# Reading a nanobody's interface with HpxZ

We begin with a 118-residue nanobody that sits against a largely helical patch of HpxZ, an oxalurate catabolism protein from Actinoplanes. All structures and binding changes here come from computer prediction, with nothing measured in the lab.

Target sequence: MEIDRPDVIAEVGAAFEAYERALVANDVEAILGFFAPRALRYGIADQQAGIEEQAEWRLAQGGLPPGRRLKDTDIQAYGVSTAIVTTLFGYPGSDVLGRQSQTWVRLPEGWRIVHAHVSEPSA

Starting design: EVQLVESGGGLVQAGGSLRLSCAASGSNVTHILRRWYRQAPGKQRELVASILGSGRIKYVDSVKGRFTISRDNAENTLYLQMNSLKPEDTAVYYCWDLVLGLDIRSYWGQGTQVTVSS

Predicted complex (target, then binder):
Amino acid sequence: MEIDRPDVIAEVGAAFEAYERALVANDVEAILGFFAPRALRYGIADQQAGIEEQAEWRLAQGGLPPGRRLKDTDIQAYGVSTAIVTTLFGYPGSDVLGRQSQTWVRLPEGWRIVHAHVSEPSA
Amino acid sequence: EVQLVESGGGLVQAGGSLRLSCAASGSNVTHILRRWYRQAPGKQRELVASILGSGRIKYVDSVKGRFTISRDNAENTLYLQMNSLKPEDTAVYYCWDLVLGLDIRSYWGQGTQVTVSS
């Protein structure tokens, strides 16, 4: 198994950047397209088992606050079809950084998030 | 490509019933989330009822116990059974569908008028 193959890192990086753009734009249709249909997402105060629950949840709330910034984004690739993307994220006016962890797999339809976890430390 | 066509609207007396239908065109579509919305004159469009692809159902409080959302997967059709109708239920009713095909896309029907006379 090759680890951190440069072409795999580049593919996942492009997919992750596209996901983050959709997230910032609150483009719910595009956001959901980055998840595998059965993906489990644990949010800071919520959870969604599969894209049906995630669709309902995202449509029930507004988008992210403005000014989201990422810090220390890292991609680890294991073979050609599995990757972990981790990043810190923050907003203007706060020193608290959230944490986002995602498991990506290469499916026939492209790279997809199969699991996501988002947390914030206690202030 | 999906087209949604509502039917079953009309004029009914208070206390009466109507059944709305929403036929979705296209074969072998996967429905992620389907909803009925309504828009009364001079008001914003509001959610009435929703059903997930898994079958979980939600209603706005004002229609709970009176309206029932359901579906027929074989005919690709969404229904809204409206009982104990009140004048405040008067609105254009729209179906809405979030579909997984090649992409994830949402679609609106053109609406069907429901008028409840006192």

Numbering runs sequentially along each chain, without an antibody scheme. In the binder's first loop, CDR1, Ile32 rests against target Ile51 and Glu52, and Leu33 against target Glu56. In CDR2, Leu52 lies across both glutamates, Ser54 makes a backbone hydrogen bond to target Glu52, and Arg56 and Lys58 form salt bridges with target Glu56. In CDR3, Trp96 meets target Leu59, Ile104 meets target Leu32, and Ser106 hydrogen-bonds to target Glu29.

Every mutation is made in the binder, on the running best.

## Mutant 1

If we put methionine in place of Ile104, would the binder lose grip on the target?

Result: Yes, its predicted grip loosens greatly.

Isoleucine rests on target Leu32, whereas the mutant cannot be placed reliably. Both side chains are hydrophobic, which suggests that shape matters too. We keep the starting design.

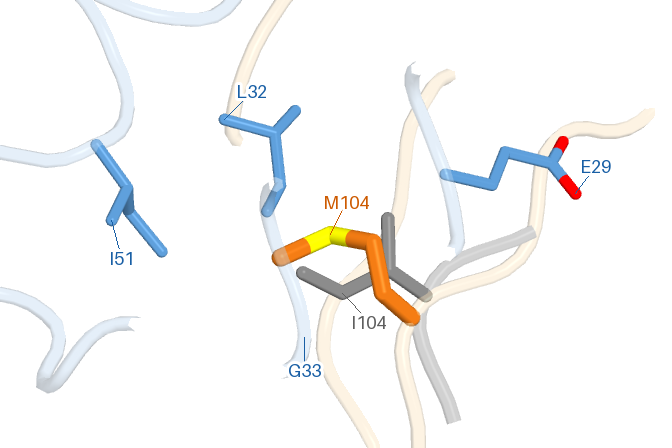
Methionine (orange) in place of Ile104 (gray), with target Glu29, Leu32, Gly33 and Ile51 (blue). Each close-up shows one of several predicted models, with close polar atoms joined by dashes; the discussion ignores those that don't recur across predictions.

## Mutant 2

With histidine in place of Ser54, would you expect less or more avid binding than the running best?

Result: More avid, by prediction.

The backbone hydrogen bond to target Glu52 remains, and histidine adds one from its side chain. Its longer reach toward the carboxylate plausibly helps. His54 is carried forward.

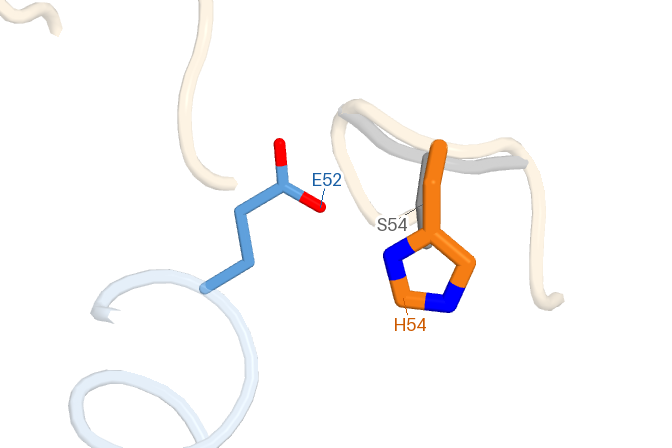
Histidine in place of Ser54, with target Glu52.

## Mutant 3

Do alanine in place of Leu33 and isoleucine in place of Leu100 cost us anything?

Result: Yes, much of the predicted binding is lost.

Leu33 lies against target Ala55 and Glu56, while Leu100 only grazes target Pro37 and Ile51. The mutant has no dependable pose. Shortening residue 33 may remove useful packing, but either mutation could be responsible, and neither is kept.

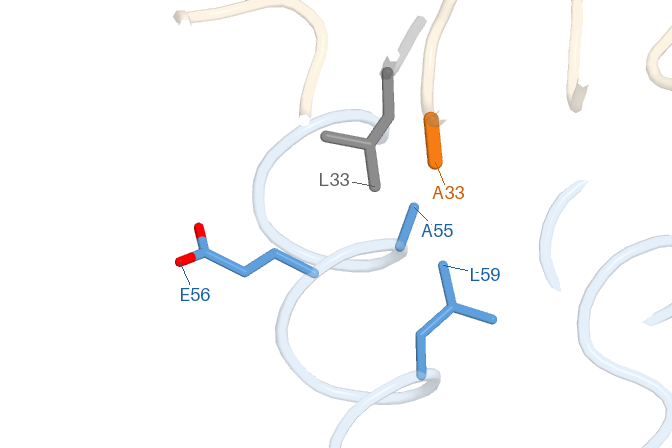
Alanine in place of Leu33, with target Ala55, Glu56 and Leu59.

## Mutant 4

Is binding lost with arginine in place of Leu100 and valine in place of Ile104?

Result: No, the prediction is a gain.

Where leucine made glancing contact, Arg100 settles against target Pro37 and Ile51 and hydrogen-bonds to the backbone of target Leu32 and Phe35, despite the like charge of target Arg112 nearby. Val104 keeps isoleucine's contacts with target Glu29, Leu32 and Gly33. We cannot divide the credit, and both go forward.

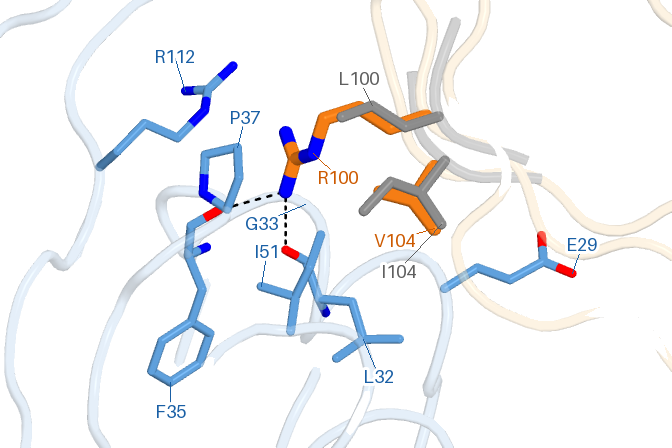
Arginine in place of Leu100 and valine in place of Ile104, with target Leu32, Phe35, Pro37, Ile51 and Arg112.

## Mutant 5

How should a mutant with aspartate in place of Leu33 and proline in place of Leu52 rank against the running best?

Result: Far below it in predicted binding.

The leucines touch target Ala55 and Glu52 respectively, and without them no trustworthy arrangement emerges. Aspartate brings negative charge toward an acidic helix, and proline may distort CDR2. Either could explain the drop, and we keep both leucines.

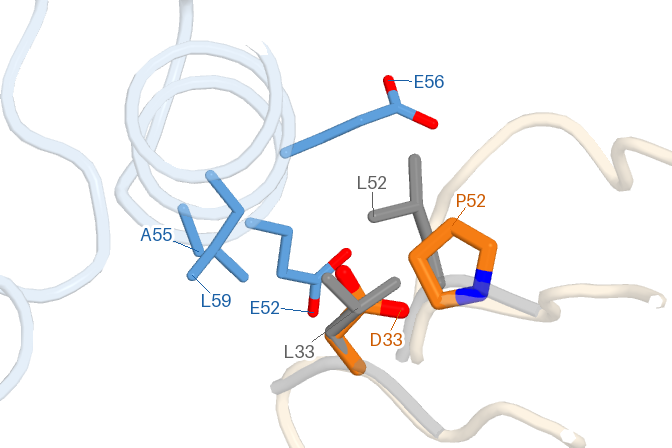
Aspartate in place of Leu33 and proline in place of Leu52, overlaid on the earlier design's pose, with target Glu52, Ala55 and Glu56.

## Mutant 6

Would the binder lose grip with phenylalanine in place of Leu33 and lysine in place of Gly53?

Result: Yes, its modelled grip loosens sharply.

Leu33 sits against target Ala55, and Gly53 skims target Glu52. Both replacements add bulk, so crowding is possible, though the mutant's placement is too uncertain to show it. Neither is kept.

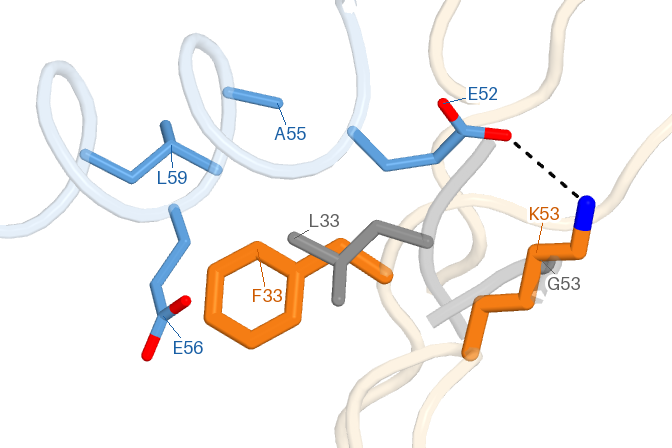
Phenylalanine in place of Leu33 and lysine in place of Gly53, with target Glu52, Ala55 and Glu56.

## Mutant 7

Can you tell me whether leucine in place of Val104 makes binding less or more avid?

Result: Far less avid, as computed.

Valine nestles against target Glu29, Leu32 and Gly33, while leucine leaves the binder without a convincing pose. As with methionine, the particular fit seems to count for more than hydrophobicity. Val104 stays.

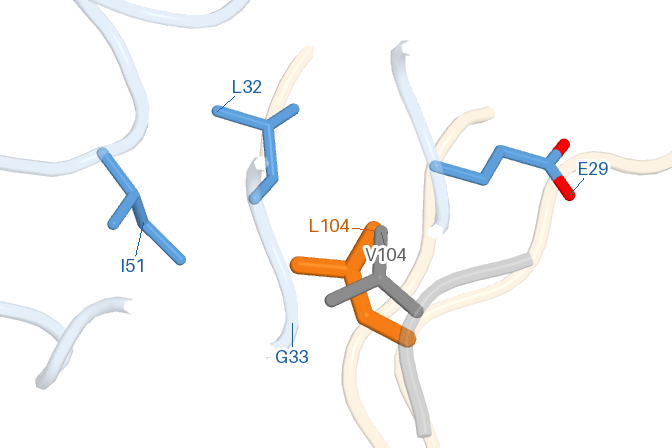
Leucine in place of Val104, with target Glu29, Leu32 and Gly33.

## Mutant 8

Does lysine in place of Leu52 cost us anything?

Result: Yes, predicted binding falls steeply.

Lysine keeps leucine's contact with target Glu52 and adds packing and a salt bridge with target Glu56. However, binder Arg56 loses its own bridge to that glutamate. The new charge may therefore displace a more useful partner. Leu52 stays.

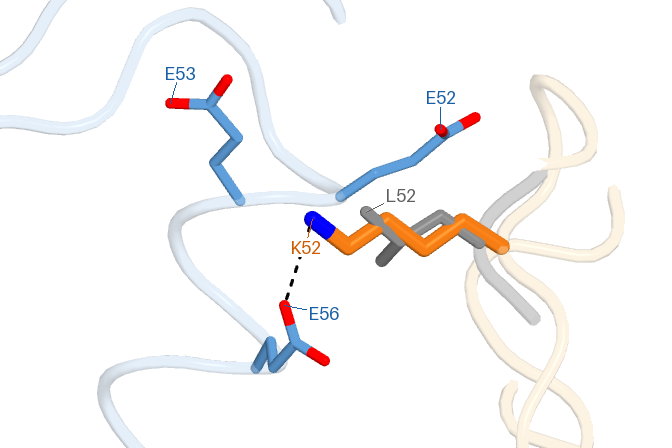
Lysine in place of Leu52, with target Glu52, Glu53 and Glu56.

## Mutant 9

Is binding lost with asparagine in place of His54 and aspartate in place of Lys58?

Result: No, predicted binding is roughly preserved.

Residue 54 gives up its hydrogen bonds to target Glu52, residue 58 trades a salt bridge for a like charge beside target Glu56, and binder Val104 leaves target Gly33. These contacts do not explain the level outcome. The running best is unchanged.

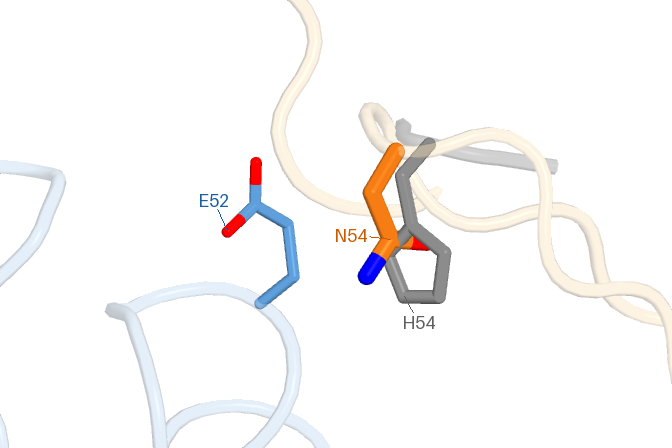
Asparagine in place of His54, with target Glu52.

## Mutant 10

Where should we rank a mutant with serine in place of Arg34 and methionine in place of Leu98?

Result: Above the running best in predicted binding.

Leu98 only brushes target Glu29, Leu32 and Ala55. Flexible Met98 packs against that leucine, although binder Val104 loses contact with target Gly33. Residue 34 has no lasting target contact in either form, but could act through loop shape. Both mutations go forward.

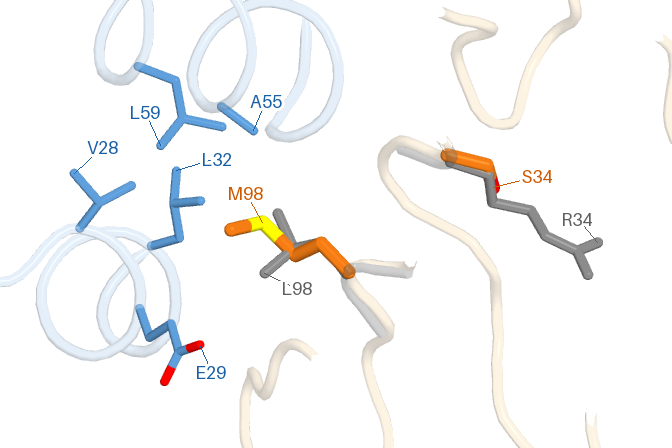
Serine in place of Arg34 and methionine in place of Leu98, with target Glu29, Leu32 and Ala55.

## Mutant 11

If we put methionine in place of Arg100 and tyrosine in place of Val104, would the grip loosen?

Result: No, the predicted grip stays about the same.

Residue 100 lets go of target Pro37 and Ile51. Tyr104 keeps valine's contacts with target Glu29 and Leu32 and extends to Gly33 and Ile51, perhaps compensating. A large side chain can evidently fit here, but we carry neither mutation forward.

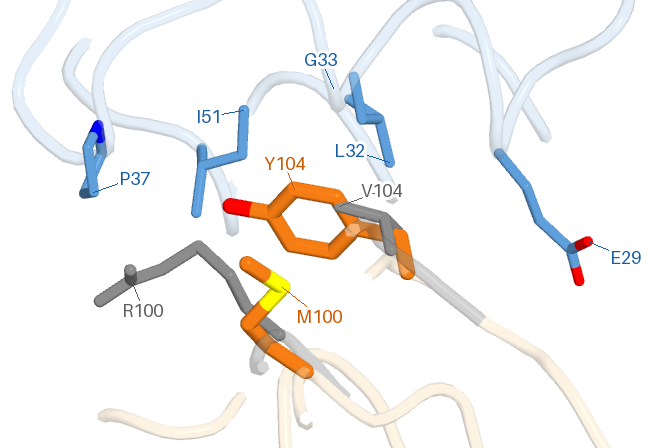
Methionine in place of Arg100 and tyrosine in place of Val104, with target Glu29, Leu32, Pro37 and Ile51.

## Mutant 12

With serine in place of His31 and tyrosine in place of Arg100, does the mutant bind less or more avidly?

Result: About equally avidly, by prediction.

Residue 31 scarcely reaches target Glu52 either way. Tyr100 covers target Pro37 and Ile51 as arginine does and adds a hydrogen bond to target Glu109, while binder Arg35 loses contact with target Leu59. These changes may cancel, and the running best stands.

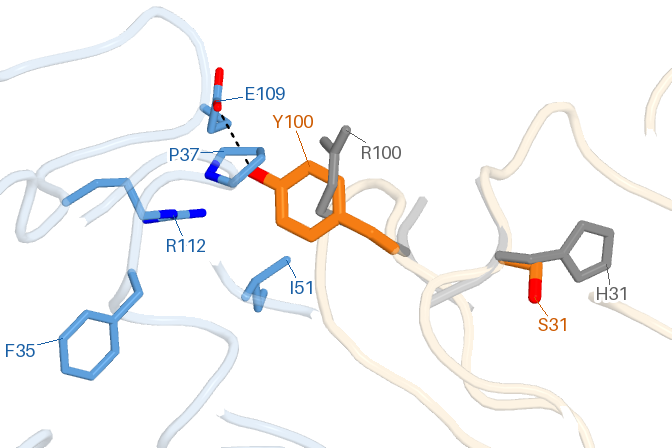
Serine in place of His31 and tyrosine in place of Arg100, with target Pro37, Ile51 and Glu109.

## Mutant 13

Do phenylalanine in place of Arg100 and tyrosine in place of Ser106 cost us binding?

Result: Yes, the computed loss is large.

Phe100 retains target Pro37 but loses Ile51. Tyr106 leans on target Glu29 and keeps the backbone hydrogen bond, but serine's side-chain bond is gone. Since other replacements at 100 are tolerated, suspicion falls on 106, without proof. Neither is kept.

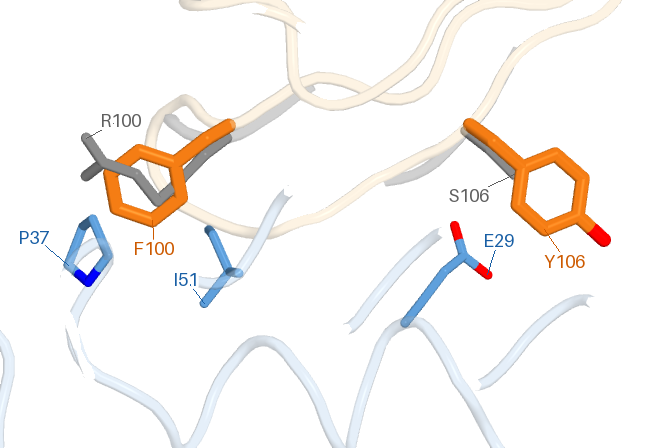
Phenylalanine in place of Arg100 and tyrosine in place of Ser106, with target Glu29, Pro37 and Ile51.

## Mutant 14

Is binding lost with leucine in place of Met98 and alanine in place of Val104?

Result: Yes, predicted binding declines severely.

Met98 and Val104 both press on target Leu32, and valine also meets target Glu29. The mutant cannot be positioned with confidence, possibly because shortening both side chains uncovers this hydrophobic spot. We keep Met98 and Val104.

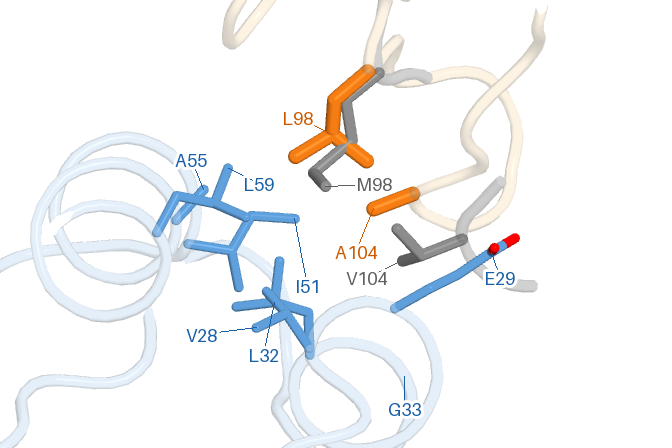
Leucine in place of Met98 and alanine in place of Val104, with target Glu29 and Leu32.

## Mutant 15

How should a mutant with serine in place of Asp103 and arginine in place of Ser106 rank?

Result: Above the running best in modelled binding.

Arg106 keeps the backbone hydrogen bond to target Glu29 and replaces serine's side-chain bond with packing and a salt bridge. Binder Met98 shifts from target Leu32 to Glu29 and Leu59, while binder Arg35 leaves target Leu59. Residue 103 has no consistent contact before or after, though removing its negative charge may also suit this acidic surface. Both go forward.

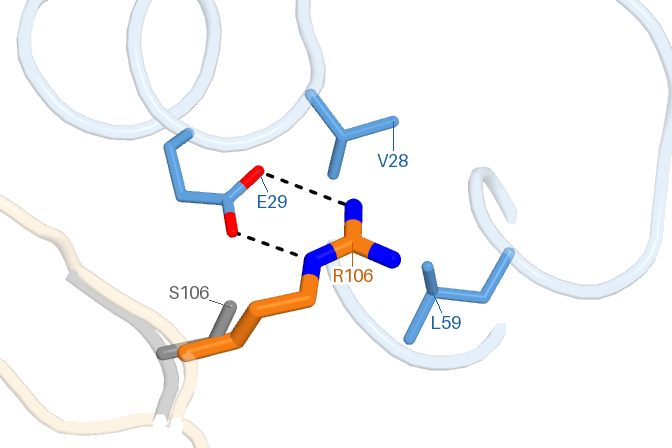
Arginine in place of Ser106, with target Val28, Glu29 and Leu59.

## Mutant 16

Would serine in place of Ile32 and lysine in place of Arg56 loosen the grip?

Result: Yes, the predicted grip is far looser.

Small, polar Ser32 hardly reaches target Ile51 and Glu52, where isoleucine packs. Lys56 keeps the charge but loses arginine's salt bridges to target Glu53 and Glu56. Binder His54 also stops packing against target Glu52. Either mutation could account for the decline, and neither is kept.

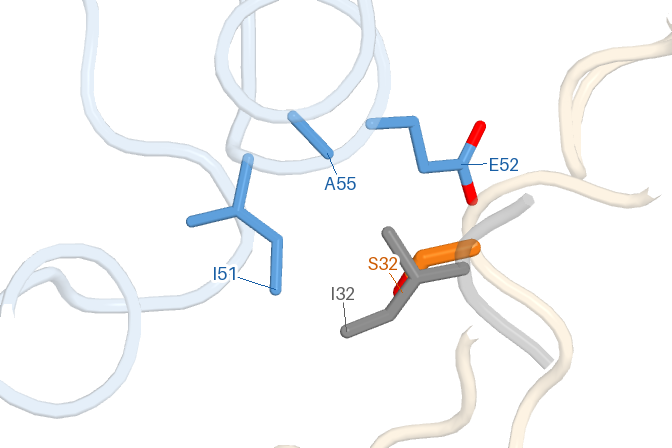
Serine in place of Ile32, with target Ile51, Glu52 and Ala55.

## Mutant 17

Would you say asparagine in place of Arg100 gives less or more avid binding?

Result: About equally avid, as modelled.

Asparagine only skims target Pro37 and Ile51 and loses the hydrogen bond to the backbone of target Phe35. It also removes a positive charge beside target Arg112, which may offset those losses. Arg100 stays.

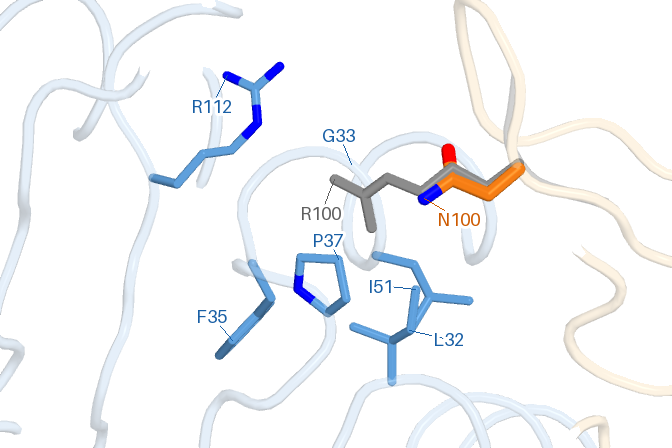
Asparagine in place of Arg100, with target Phe35, Pro37, Ile51 and Arg112.

## Mutant 18

Do glycine in place of Ser50 and lysine in place of Arg106 cost us anything?

Result: Yes, predicted binding weakens.

Lys106 keeps the packing and backbone hydrogen bond with target Glu29 but not the salt bridge, and binder Met98 moves from target Glu29 back to Leu32. Gly50 loses a faint contact with target Glu56 and may make the backbone more flexible. The missing bridge is a plausible cause, though not isolated. Neither mutation is kept.

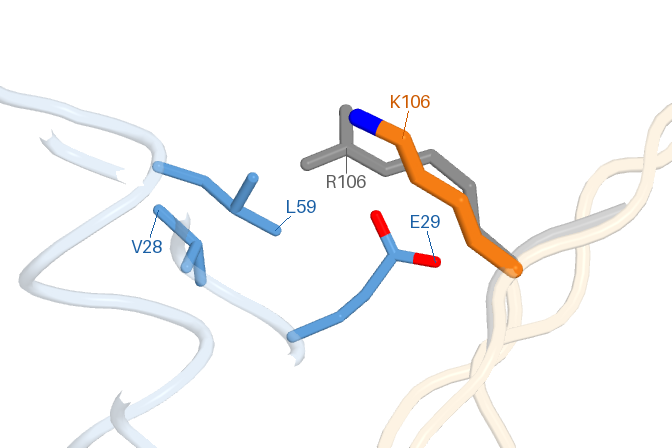
Lysine in place of Arg106, with target Val28, Glu29 and Leu59.

## What does this target want?

The overall best design carries Ser34, His54, Met98, Arg100, Ser103, Val104 and Arg106. It is predicted to bind far better than the start, with a confidently modelled interface.

Final design: EVQLVESGGGLVQAGGSLRLSCAASGSNVTHILSRWYRQAPGKQRELVASILGHGRIKYVDSVKGRFTISRDNAENTLYLQMNSLKPEDTAVYYCWDMVRGLSVRRYWGQGTQVTVSS

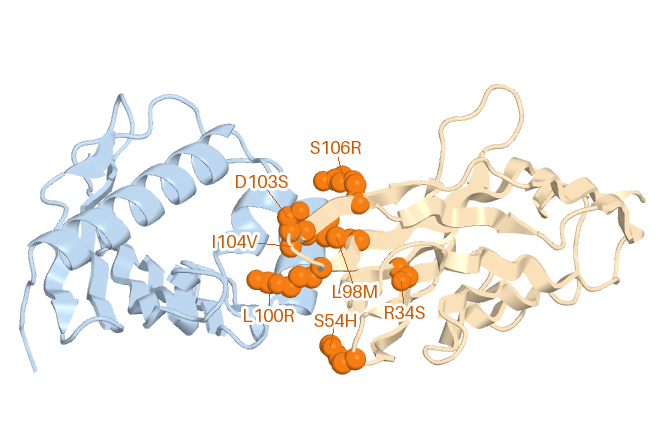
The whole final complex, with the target pale blue, the binder pale orange and side chains that differ from the start as orange spheres.

The predictions favor well-placed partners for the target's glutamates: binder Arg106 for Glu29, binder Arg56 for Glu53 and Glu56, and binder His54 for Glu52. Only histidine's gain is isolated, and even it can be replaced, together with Lys58, at little predicted cost.

They also favor hydrophobic packing from binder Ile32, Leu33 and Leu52 along the helix bearing target Ile51 to Glu56, and from binder Met98 and Val104 around target Glu29, Leu32 and Leu59. Binder Trp96 also covers target Leu59 but is untested. Position 100 accepts varied side chains.

The predictions argue against methionine or leucine at 104, although tyrosine is tolerated in one pairing, and against lysine at 52, where it appears to compete with Arg56. Paired mutations also suggest caution about replacing Leu33, shrinking Ile32 or Val104, putting tyrosine at 106, or exchanging arginine for lysine at 56 or 106. On this acidic surface, where a positive charge sits seems to matter as much as having one.